# Shaping a nanobody against a DUF7352 protein

The target is a DUF7352 domain-containing protein from an unclassified member of the Caudoviricetes, the tailed phages. The binder is a 116-residue nanobody.

Target sequence, possibly one domain of the protein: MSQSVWKYPLLVIDEQVIEVPEGAEPLKVEMQNGELCLWMLVDTDVSFCHKKVLVFGTGHRIEDPLDRSDYVDSFMMHGGALVFHVFVTENH

Starting binder sequence: QLQLVESGGGLVQAGGSLRLSCTASGSANVMGWFRQGPGKEREFVAVIYLNSGITYYVDSVKGRFTISRDNAKNTLYLQMNSLKSEDTAVYYCAAMVPGPSTTYYWGKGTRVTVSS

Computed backbone of the complex, before any changes:
Amino acid sequence: MSQSVWKYPLLVIDEQVIEVPEGAEPLKVEMQNGELCLWMLVDTDVSFCHKKVLVFGTGHRIEDPLDRSDYVDSFMMHGGALVFHVFVTENH
Amino acid sequence: QLQLVESGGGLVQAGGSLRLSCTASGSANVMGWFRQGPGKEREFVAVIYLNSGITYYVDSVKGRFTISRDNAKNTLYLQMNSLKSEDTAVYYCAAMVPGPSTTYYWGKGTRVTVSS
Repeated sequence: MSQSVWKYPLLVIDEQVIEVPEGAEPLKVEMQNGELCLWMLVDTDVSFCHKKVLVFGTGHRIEDPLDRSDYVDSFMMHGGALVFHVFVTENH
Repeated sequence: QLQLVESGGGLVQAGGSLRLSCTASGSANVMGWFRQGPGKEREFVAVIYLNSGITYYVDSVKGRFTISRDNAKNTLYLQMNSLKSEDTAVYYCAAMVPGPSTTYYWGKGTRVTVSS
């Protein structure tokens, strides 16, 4: 096992699938220099898997039940006028 | 260290088509096209995950633009059909390589001007 923190750029869209090392653990989501980023604790010795990243605005209806433990962080756009919430879940 | 070289930009009339190309100097996990119009922030246009083939498009180009690649030539394409004046921008090829510094690498851009 060889641990590291990796940064993943995300698209600003409701749902996307990303390729990450197996067992990657989300740590933080933040806008950095206009780019939406996800930091993960990874094992650099393992193969890649897929995870699903879901983004919801505050007050938006969530149609399918989510696991609270999949919540990672929130981020803001337009000087704080819009607040979004990020979940990272398994991509079955 | 990954180098990206775009080509195929130019002047085209509204309703026309244009194909952008991007040649990469090495392997990438994700590649895509971003654009920056006059006085606007850079926005994503289309992205492809090279291992899975999954694609994402910004809503304004869905049904008009198609991202694809030629693995043998290590080349990414953006086929742009039904072009509109709002598609006028500098188009940047971008790529992400797995590793400790996972971020997009950027080309220098190719200009697309759509006139009526």

Numbering is sequential along each chain and follows no antibody scheme. The site lies mostly on the target's strands, which present aromatic residues (Trp6, Tyr8, Phe48), other nonpolar ones (Pro9, Val17) and charged ones (Lys7, Glu19, Glu35). A target loop adds Leu11 and Ile13.

All structures and outcomes here are computed from models of the interface, not measured. Each step mutates the working design, the best so far, and is compared with it.

## Step 1: Positions 29 and 98

The binder takes lysine in place of Asn29 and leucine in place of Pro98. Neither original residue steadily touches the target. In the prediction, the pair seems to diminish affinity. The variant has no reliable pose, so contacts cannot explain the loss, and the starting design stays.

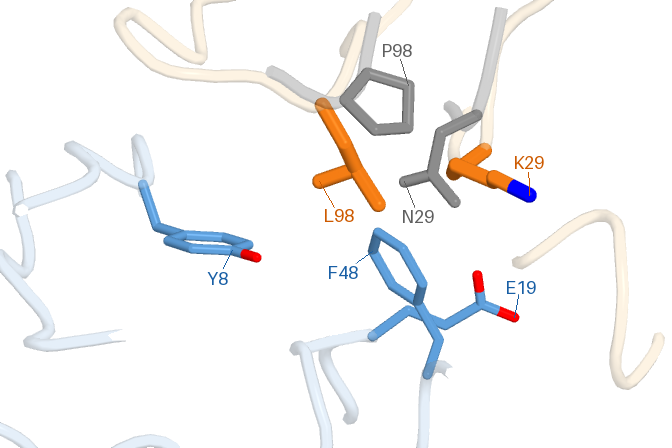
Leucine for Pro98 and lysine for Asn29, with target Tyr8, Glu19 and Phe48; old side chains are gray, new ones orange and target residues blue. Here and below, any dashes link polar atoms that lie close in one sampled model; the discussion ignores those that don't recur across predictions.

## Step 2: Positions 56 and 100

Glutamine goes in place of Tyr56, which packs against target Leu11, Ile13 and Gln16 and hydrogen-bonds to the Val17 backbone. Leucine replaces Pro100, which rests on target Trp6. With these in place, the binder is predicted to underperform the working design. Its placement is uncertain, but losing a well-packed aromatic ring is a plausible cost.

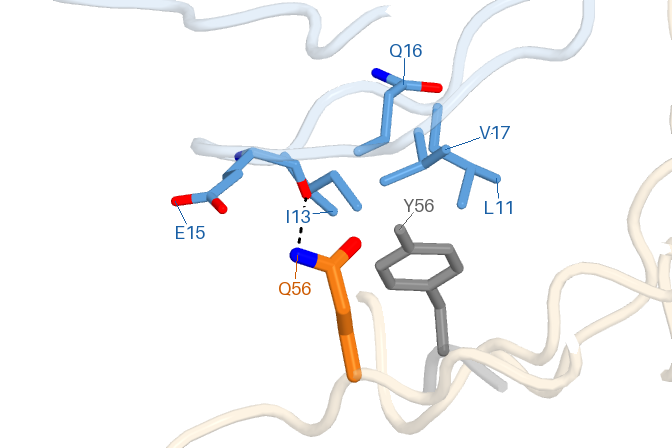
Glutamine for Tyr56, with target Leu11, Ile13, Gln16 and Val17.

## Step 3: Positions 96 and 103

This step puts glutamate in place of Met96, which lies against target Pro9, and lysine in place of Thr103, which grazes target Pro9 and Glu35. Predicted binding goes down relative to the working design. No dependable pose emerges, though a charged glutamate probably suits the nonpolar proline ring less well than methionine does.

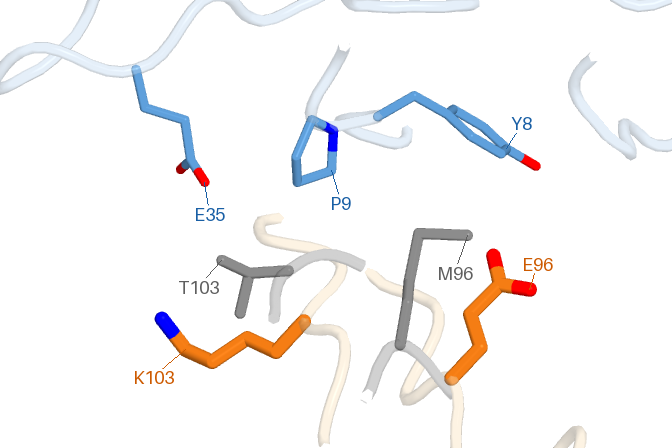
Glutamate for Met96 and lysine for Thr103, with target Tyr8, Pro9 and Glu35.

## Step 4: Positions 100, 102 and 103

Tryptophan goes in place of both Pro100 and Thr102, and arginine in place of Thr103. The proline sits on target Trp6, while the threonines between them brush target Lys7, Tyr8, Pro9 and Glu35. For this variant, the modelled interface binds worse. The pose is unresolved, and three large side chains may be more than this loop can fit against the target.

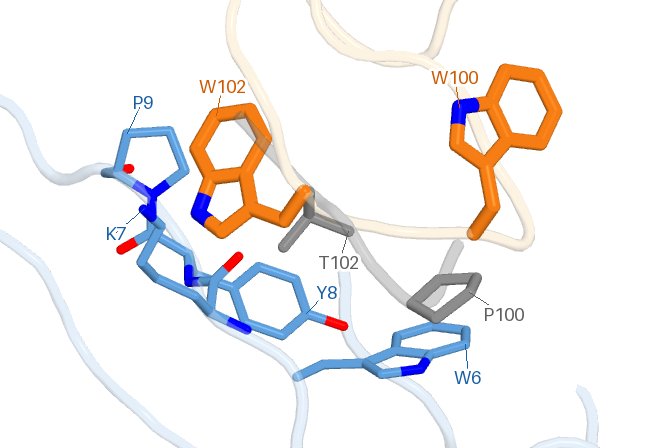
Tryptophans for Thr102 and Pro100, overlaid on the earlier pose, with target Trp6 through Pro9.

## Step 5: Positions 54 and 99

The binder gets serine in place of Ile54, which contacts target Val17, and valine in place of Gly99, which skims target Trp6. In a word, the prediction is worse. The model cannot place this variant with confidence, but serine plausibly gives up hydrophobic packing on Val17.

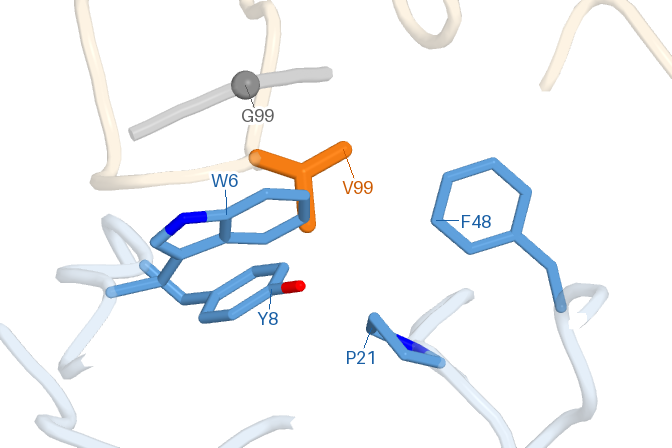
Valine for Gly99, overlaid on the earlier pose, with target Trp6, Tyr8, Pro21 and Phe48.

## Step 6: Positions 101 and 102

Aspartate goes in place of Ser101, which has no consistent partner, and glycine in place of Thr102, which lightly touches target Lys7, Tyr8 and Pro9. Together they seem to enhance predicted affinity, and this becomes the working design.

The Gly102 backbone now hydrogen-bonds to target Lys7, which Asp101 just reaches. Removing a branched side chain may let the loop approach the strand, and a negative charge near lysine may also help. Neither mutation is tested alone.

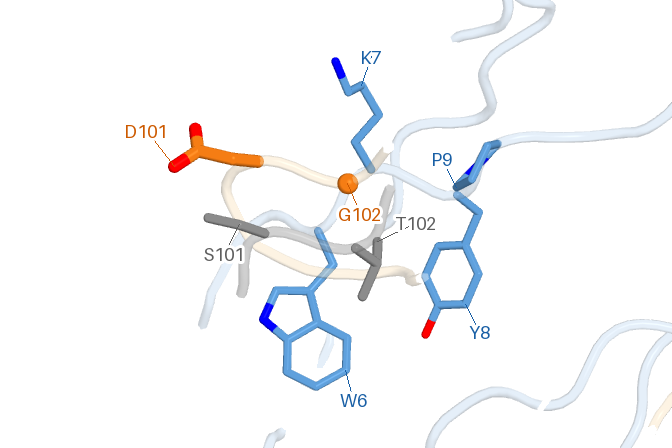
Glycine for Thr102 and aspartate for Ser101, with target Trp6 through Pro9.

## Step 7: Positions 102 and 104

Leucine goes in place of Gly102, whose backbone bonds to target Lys7, and arginine in place of Tyr104, which leans on target Pro9 and Glu35. With both in place, the binder is expected to fall far short of the working design. No trustworthy pose results, though leucine may crowd the approach to Lys7.

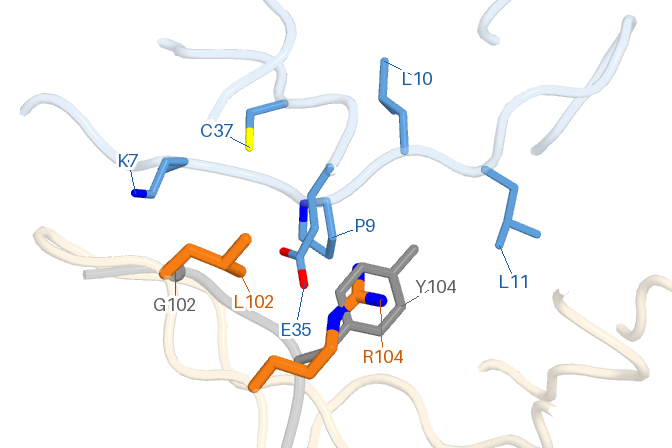
Arginine for Tyr104 and leucine for Gly102, with target Lys7, Pro9 and Glu35.

## Step 8: Positions 98 and 99

The mutations are leucine in place of Pro98, now packed against target Tyr8, and tryptophan in place of Gly99, now bonded backbone to backbone with target Lys7. Computed binding goes down.

Leu98 contacts target Tyr8 and Pro9, and Trp99 meets target Trp6, Tyr8 and Phe48. Target Lys7 also gains backbone hydrogen bonds with binder Pro100 and Gly102, and a salt bridge with Asp101. These gains do not explain the loss, so a busier interface need not be a better one.

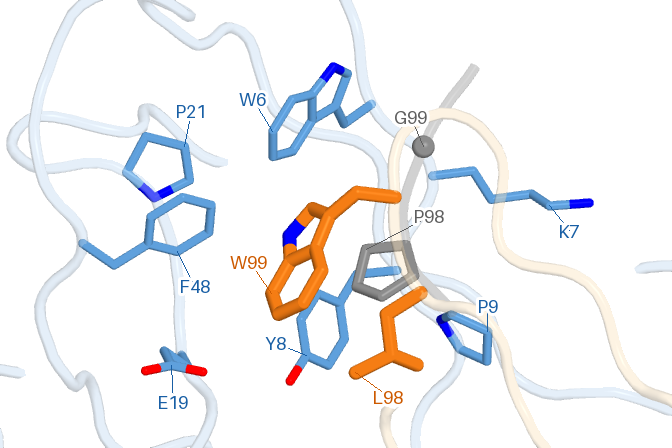
Tryptophan for Gly99 and leucine for Pro98, with target Trp6, Tyr8, Pro9 and Phe48.

## Step 9: Positions 98, 99 and 101

Glycine goes in place of Pro98, glutamate in place of Gly99 and tyrosine in place of Asp101. On the target, the old residues respectively contact Tyr8, bond to the Lys7 backbone and graze Lys7. The resulting interface is predicted to bind far worse. There is no settled pose, but trading rigid proline for flexible glycine might loosen the loop.

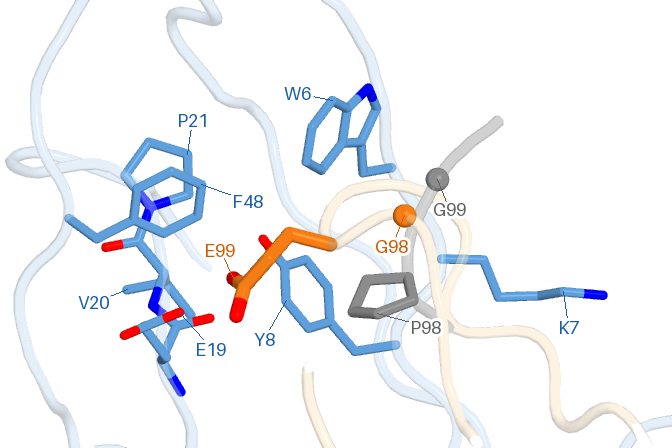
Glutamate for Gly99 and glycine for Pro98, overlaid on the earlier pose, with target Trp6, Lys7 and Tyr8.

## Step 10: Positions 100, 101 and 104

Tyrosine goes in place of Pro100, the partner of target Trp6. Histidines replace Asp101, which brushes target Lys7, and Tyr104, which contacts target Pro9 and Glu35. Put briefly, the prediction is much worse. Without a credible pose the cause cannot be assigned, and the step 6 design carries on.

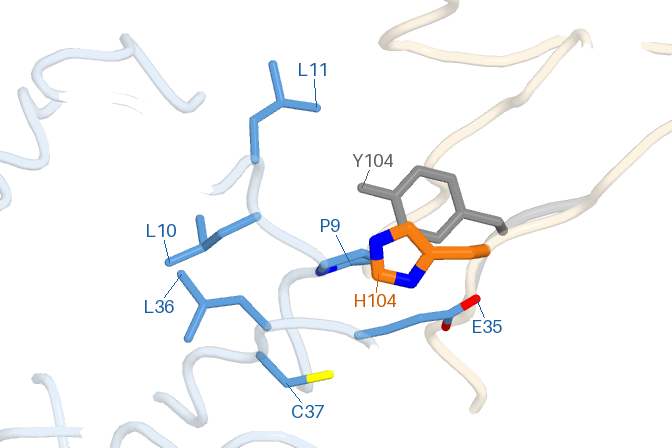
Histidine for Tyr104, with target Pro9, Leu11 and Glu35.

## Step 11: Positions 56 and 99

Tryptophan goes in place of Tyr56, which spans target Leu11, Ile13 and Gln16 and bonds to the Val17 backbone. Glutamine replaces Gly99, a backbone partner of target Lys7. The pair seems to diminish predicted affinity sharply.

Trp56 packs only against target Val17, while Gln99 contacts target Trp6 and Tyr8 and bonds to the Lys7 backbone. Binder Phe34 takes over from Val47 on target Leu11, and binder Ile54 moves from target Val17 to His50. The larger ring probably cannot reproduce tyrosine's fit, shifting this side of the interface.

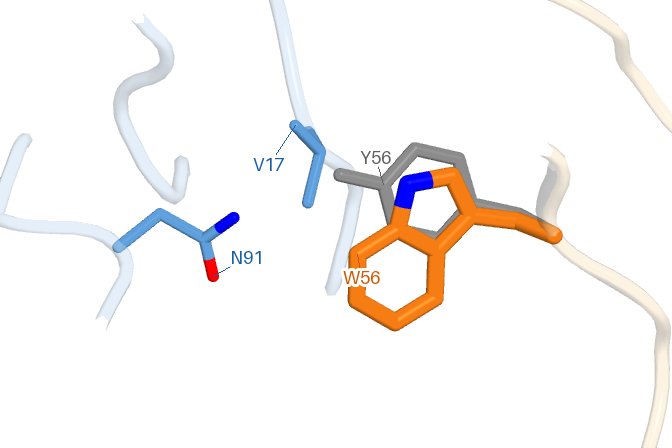
Tryptophan for Tyr56, with the old binder overlaid on the new pose and target Val17 and Asn91.

## Step 12: Positions 49, 102 and 104

Leucine goes in place of Tyr49, which packs against target Val17 and Ile18 and bonds to the Val17 backbone. Serine replaces Gly102, bonded to target Lys7, and lysine replaces Tyr104, resting on target Pro9 and Glu35. With these in place, the binder is predicted to outperform the working design, and all three carry forward.

Lys104 forms a salt bridge with target Glu35, Ser102 bonds to the target's Lys7 backbone through both backbone and side chain, and Leu49 still touches target Val17. Binder Pro100 takes over the backbone bond from Gly99, and Pro98 shifts from target Tyr8 to Phe48. The charge pair and the small hydroxyl are both plausible contributors.

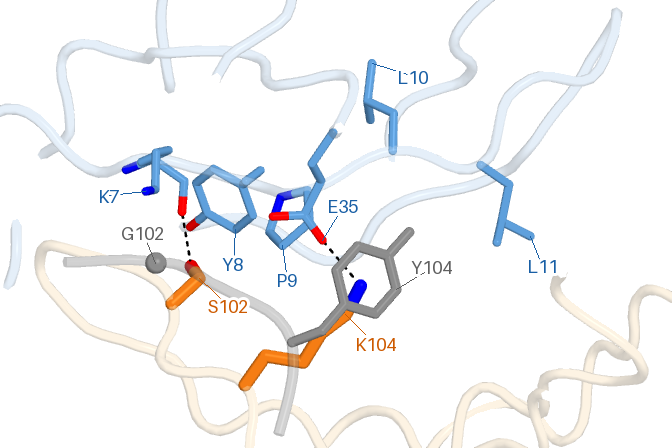
Lysine for Tyr104 and serine for Gly102, with target Lys7, Pro9 and Glu35.

## Step 13: Positions 98 and 99

Leucine goes in place of Pro98, which lies on target Phe48, and phenylalanine in place of Gly99, which now only skims target Trp6 and Lys7. Predicted binding drops steeply.

Leu98 meets target Tyr8, and Phe99 meets target Trp6, Pro21 and Phe48. Among other gains, Asp101 forms a salt bridge with target Lys7, but Ser102 loses its backbone-to-backbone bond there. The added bulk may pull the loop out of line with the strand.

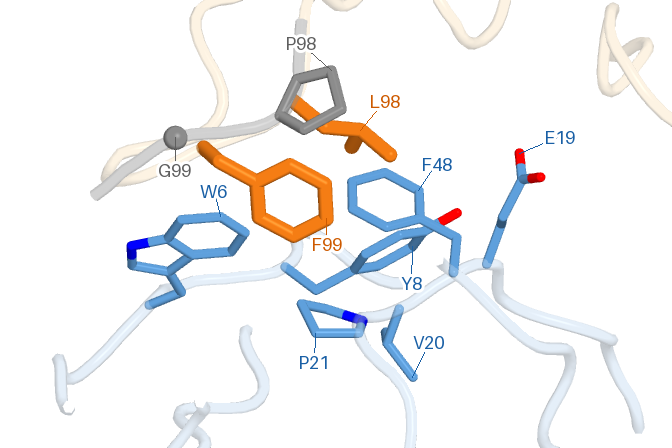
Phenylalanine for Gly99 and leucine for Pro98, with target Trp6, Tyr8, Pro21 and Phe48.

## Step 14: Positions 54, 96 and 102

Valine goes in place of Ile54, proline in place of Met96 and arginine in place of Ser102. The old residues engage target Val17, Pro9 and the Lys7 backbone, respectively. For this variant, the computed interface binds much worse. Its pose is in doubt, but proline could distort the loop, and arginine may not fit where serine does.

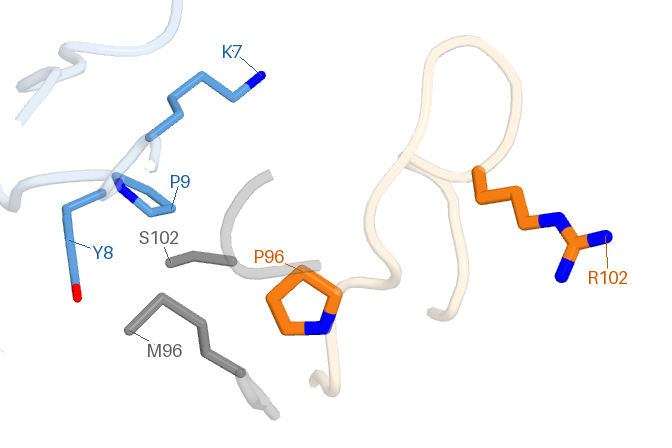
Arginine for Ser102 and proline for Met96, overlaid on the earlier pose, with target Lys7, Tyr8 and Pro9.

## Step 15: Positions 98 and 99

Tyrosine goes in place of Pro98, which contacts target Phe48, and aspartate in place of Gly99, which grazes target Trp6 and Lys7. In a word, the prediction is better, and this becomes the working design.

Tyr98 packs against target Phe48 and Glu19 and hydrogen-bonds to the latter, while Asp99 hardly touches target Trp6. Binder Ser52 replaces Asn51 as a partner of Glu19. Leu49 leaves target Val17, and Ser102 trades its backbone-to-backbone bond for packing on target Pro9, so that bond is evidently dispensable. Tyrosine plausibly suits this spot by offering a ring to phenylalanine and a hydroxyl to glutamate, though aspartate may contribute too.

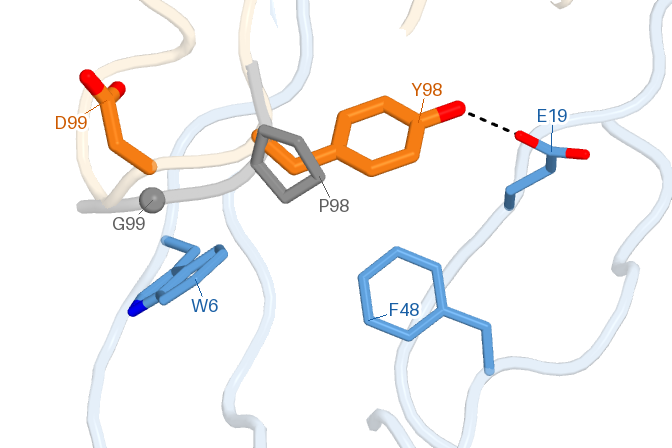
Tyrosine for Pro98 and aspartate for Gly99, with target Trp6, Glu19 and Phe48.

## Step 16: Positions 99 and 100

Serine goes in place of both Asp99, which brushes target Trp6, and Pro100, which packs against that tryptophan and bonds to the target's Lys7 backbone. The pair seems to diminish modelled affinity.

Ser99 makes only glancing contact, and Ser100 keeps the backbone bond but loses the packing. Leu49 and Tyr98 pick up target Val17 and Tyr8, respectively. The likely cost is the proline ring's contact with tryptophan, and perhaps its rigidity.

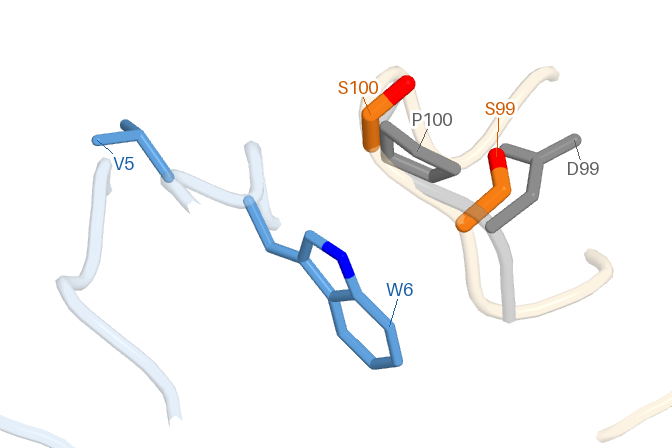
Serines for Pro100 and Asp99, with target Val5 and Trp6.

## Step 17: Positions 49, 98 and 100

Serine goes in place of Leu49, now against target Glu19, and arginine in place of Tyr98, which engages target Glu19 and Phe48. Leucine replaces Pro100, the partner of target Trp6 and Lys7. With these in place, the binder is predicted to trail the working design by a wide margin. No clear pose emerges, perhaps because three packing residues change at once.

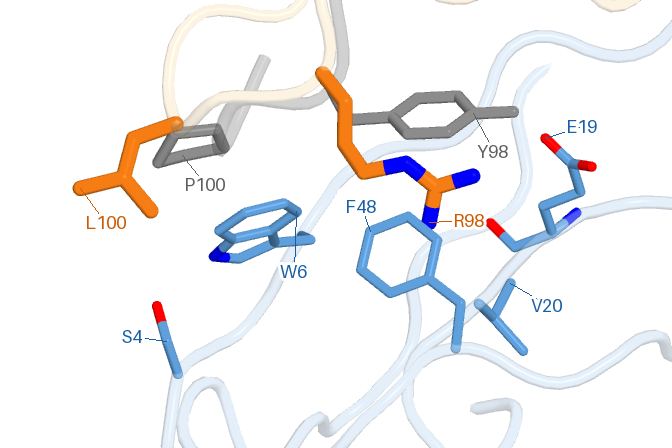
Arginine for Tyr98 and leucine for Pro100, overlaid on the earlier pose, with target Trp6, Glu19 and Phe48.

## Step 18: Positions 54, 99 and 102

Arginine goes in place of Ile54, which sits on target Val17. Glycines replace Asp99, which skims target Trp6, and Ser102, which bonds to the target's Lys7 backbone and contacts Pro9. Expected binding falls far below that of the working design.

Arg54 still reaches target Val17, and both glycines make backbone bonds to target Lys7. Despite some new packing elsewhere, Tyr56 loses target Leu11 and Ile13, and Ser52 loses its bond to target Glu19. Arginine may displace its neighbors, and the glycines may make the loop too flexible.

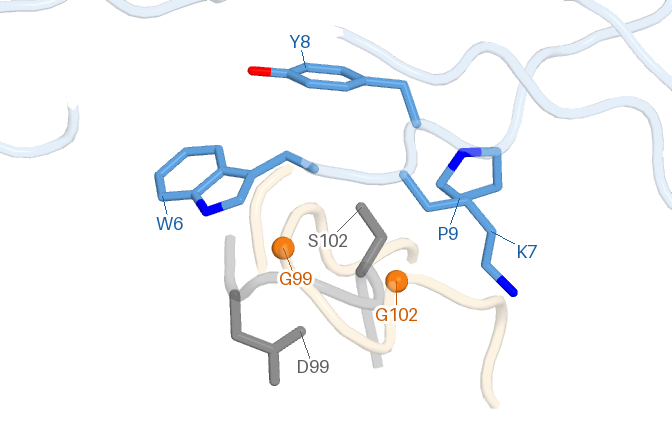
Glycines for Ser102 and Asp99, with target Trp6 through Pro9.

## The resulting design

The best design is the one from step 15, which has a confident modelled interface and is predicted to bind far better than the start. It carries Leu49, Tyr98, Asp99, Asp101, Ser102 and Lys104.

Its sequence: QLQLVESGGGLVQAGGSLRLSCTASGSANVMGWFRQGPGKEREFVAVILLNSGITYYVDSVKGRFTISRDNAKNTLYLQMNSLKSEDTAVYYCAAMVYDPDSTKYWGKGTRVTVSS

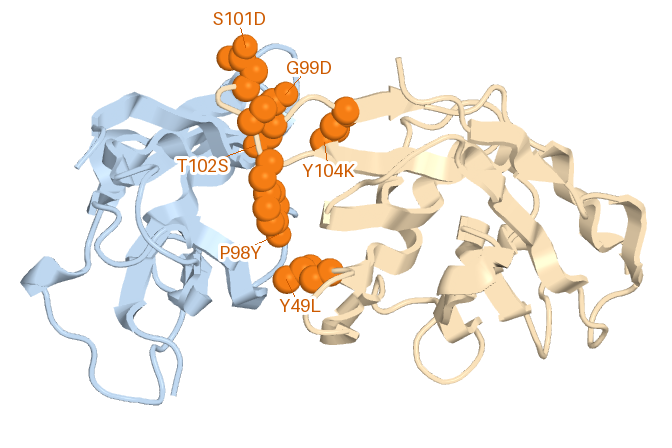
The whole final complex, with the target pale blue, the binder pale orange and side chains that differ from the start as orange spheres.

## What this target wants from a binder

Every step changes several residues, so preferences at single positions are inferences. The predictions favor a hydrophobic face, with binder Phe44, Val47, Ile54 and Tyr56 covering target Leu11, Ile13 and Val17. Tyrosine at 56 combines packing with a hydrogen bond to the target backbone, and variants with glutamine or tryptophan there both lose.

In the binder's long third loop, they favor methionine at 96 against target Pro9, tyrosine at 98 against target Phe48 and Glu19, and proline at 100 against target Trp6. Position 102 suits a small residue able to bond to the target's Lys7 backbone, serine in the best design, and lysine at 104 pairs with target Glu35. The binder's aspartates at 99 and 101 accompany gains but make little contact, while its Leu49 and Ser52 add contacts with target Glu19.

The predictions argue against bulky residues at binder position 102, hydrophobic side chains at 99, leucine at 98, polar residues at 54, and the replacements tried for Met96 and Pro100. Above all, they favor preserving the hydrophobic face and the loop's close fit along the target strand over adding bulk for the sake of more contact.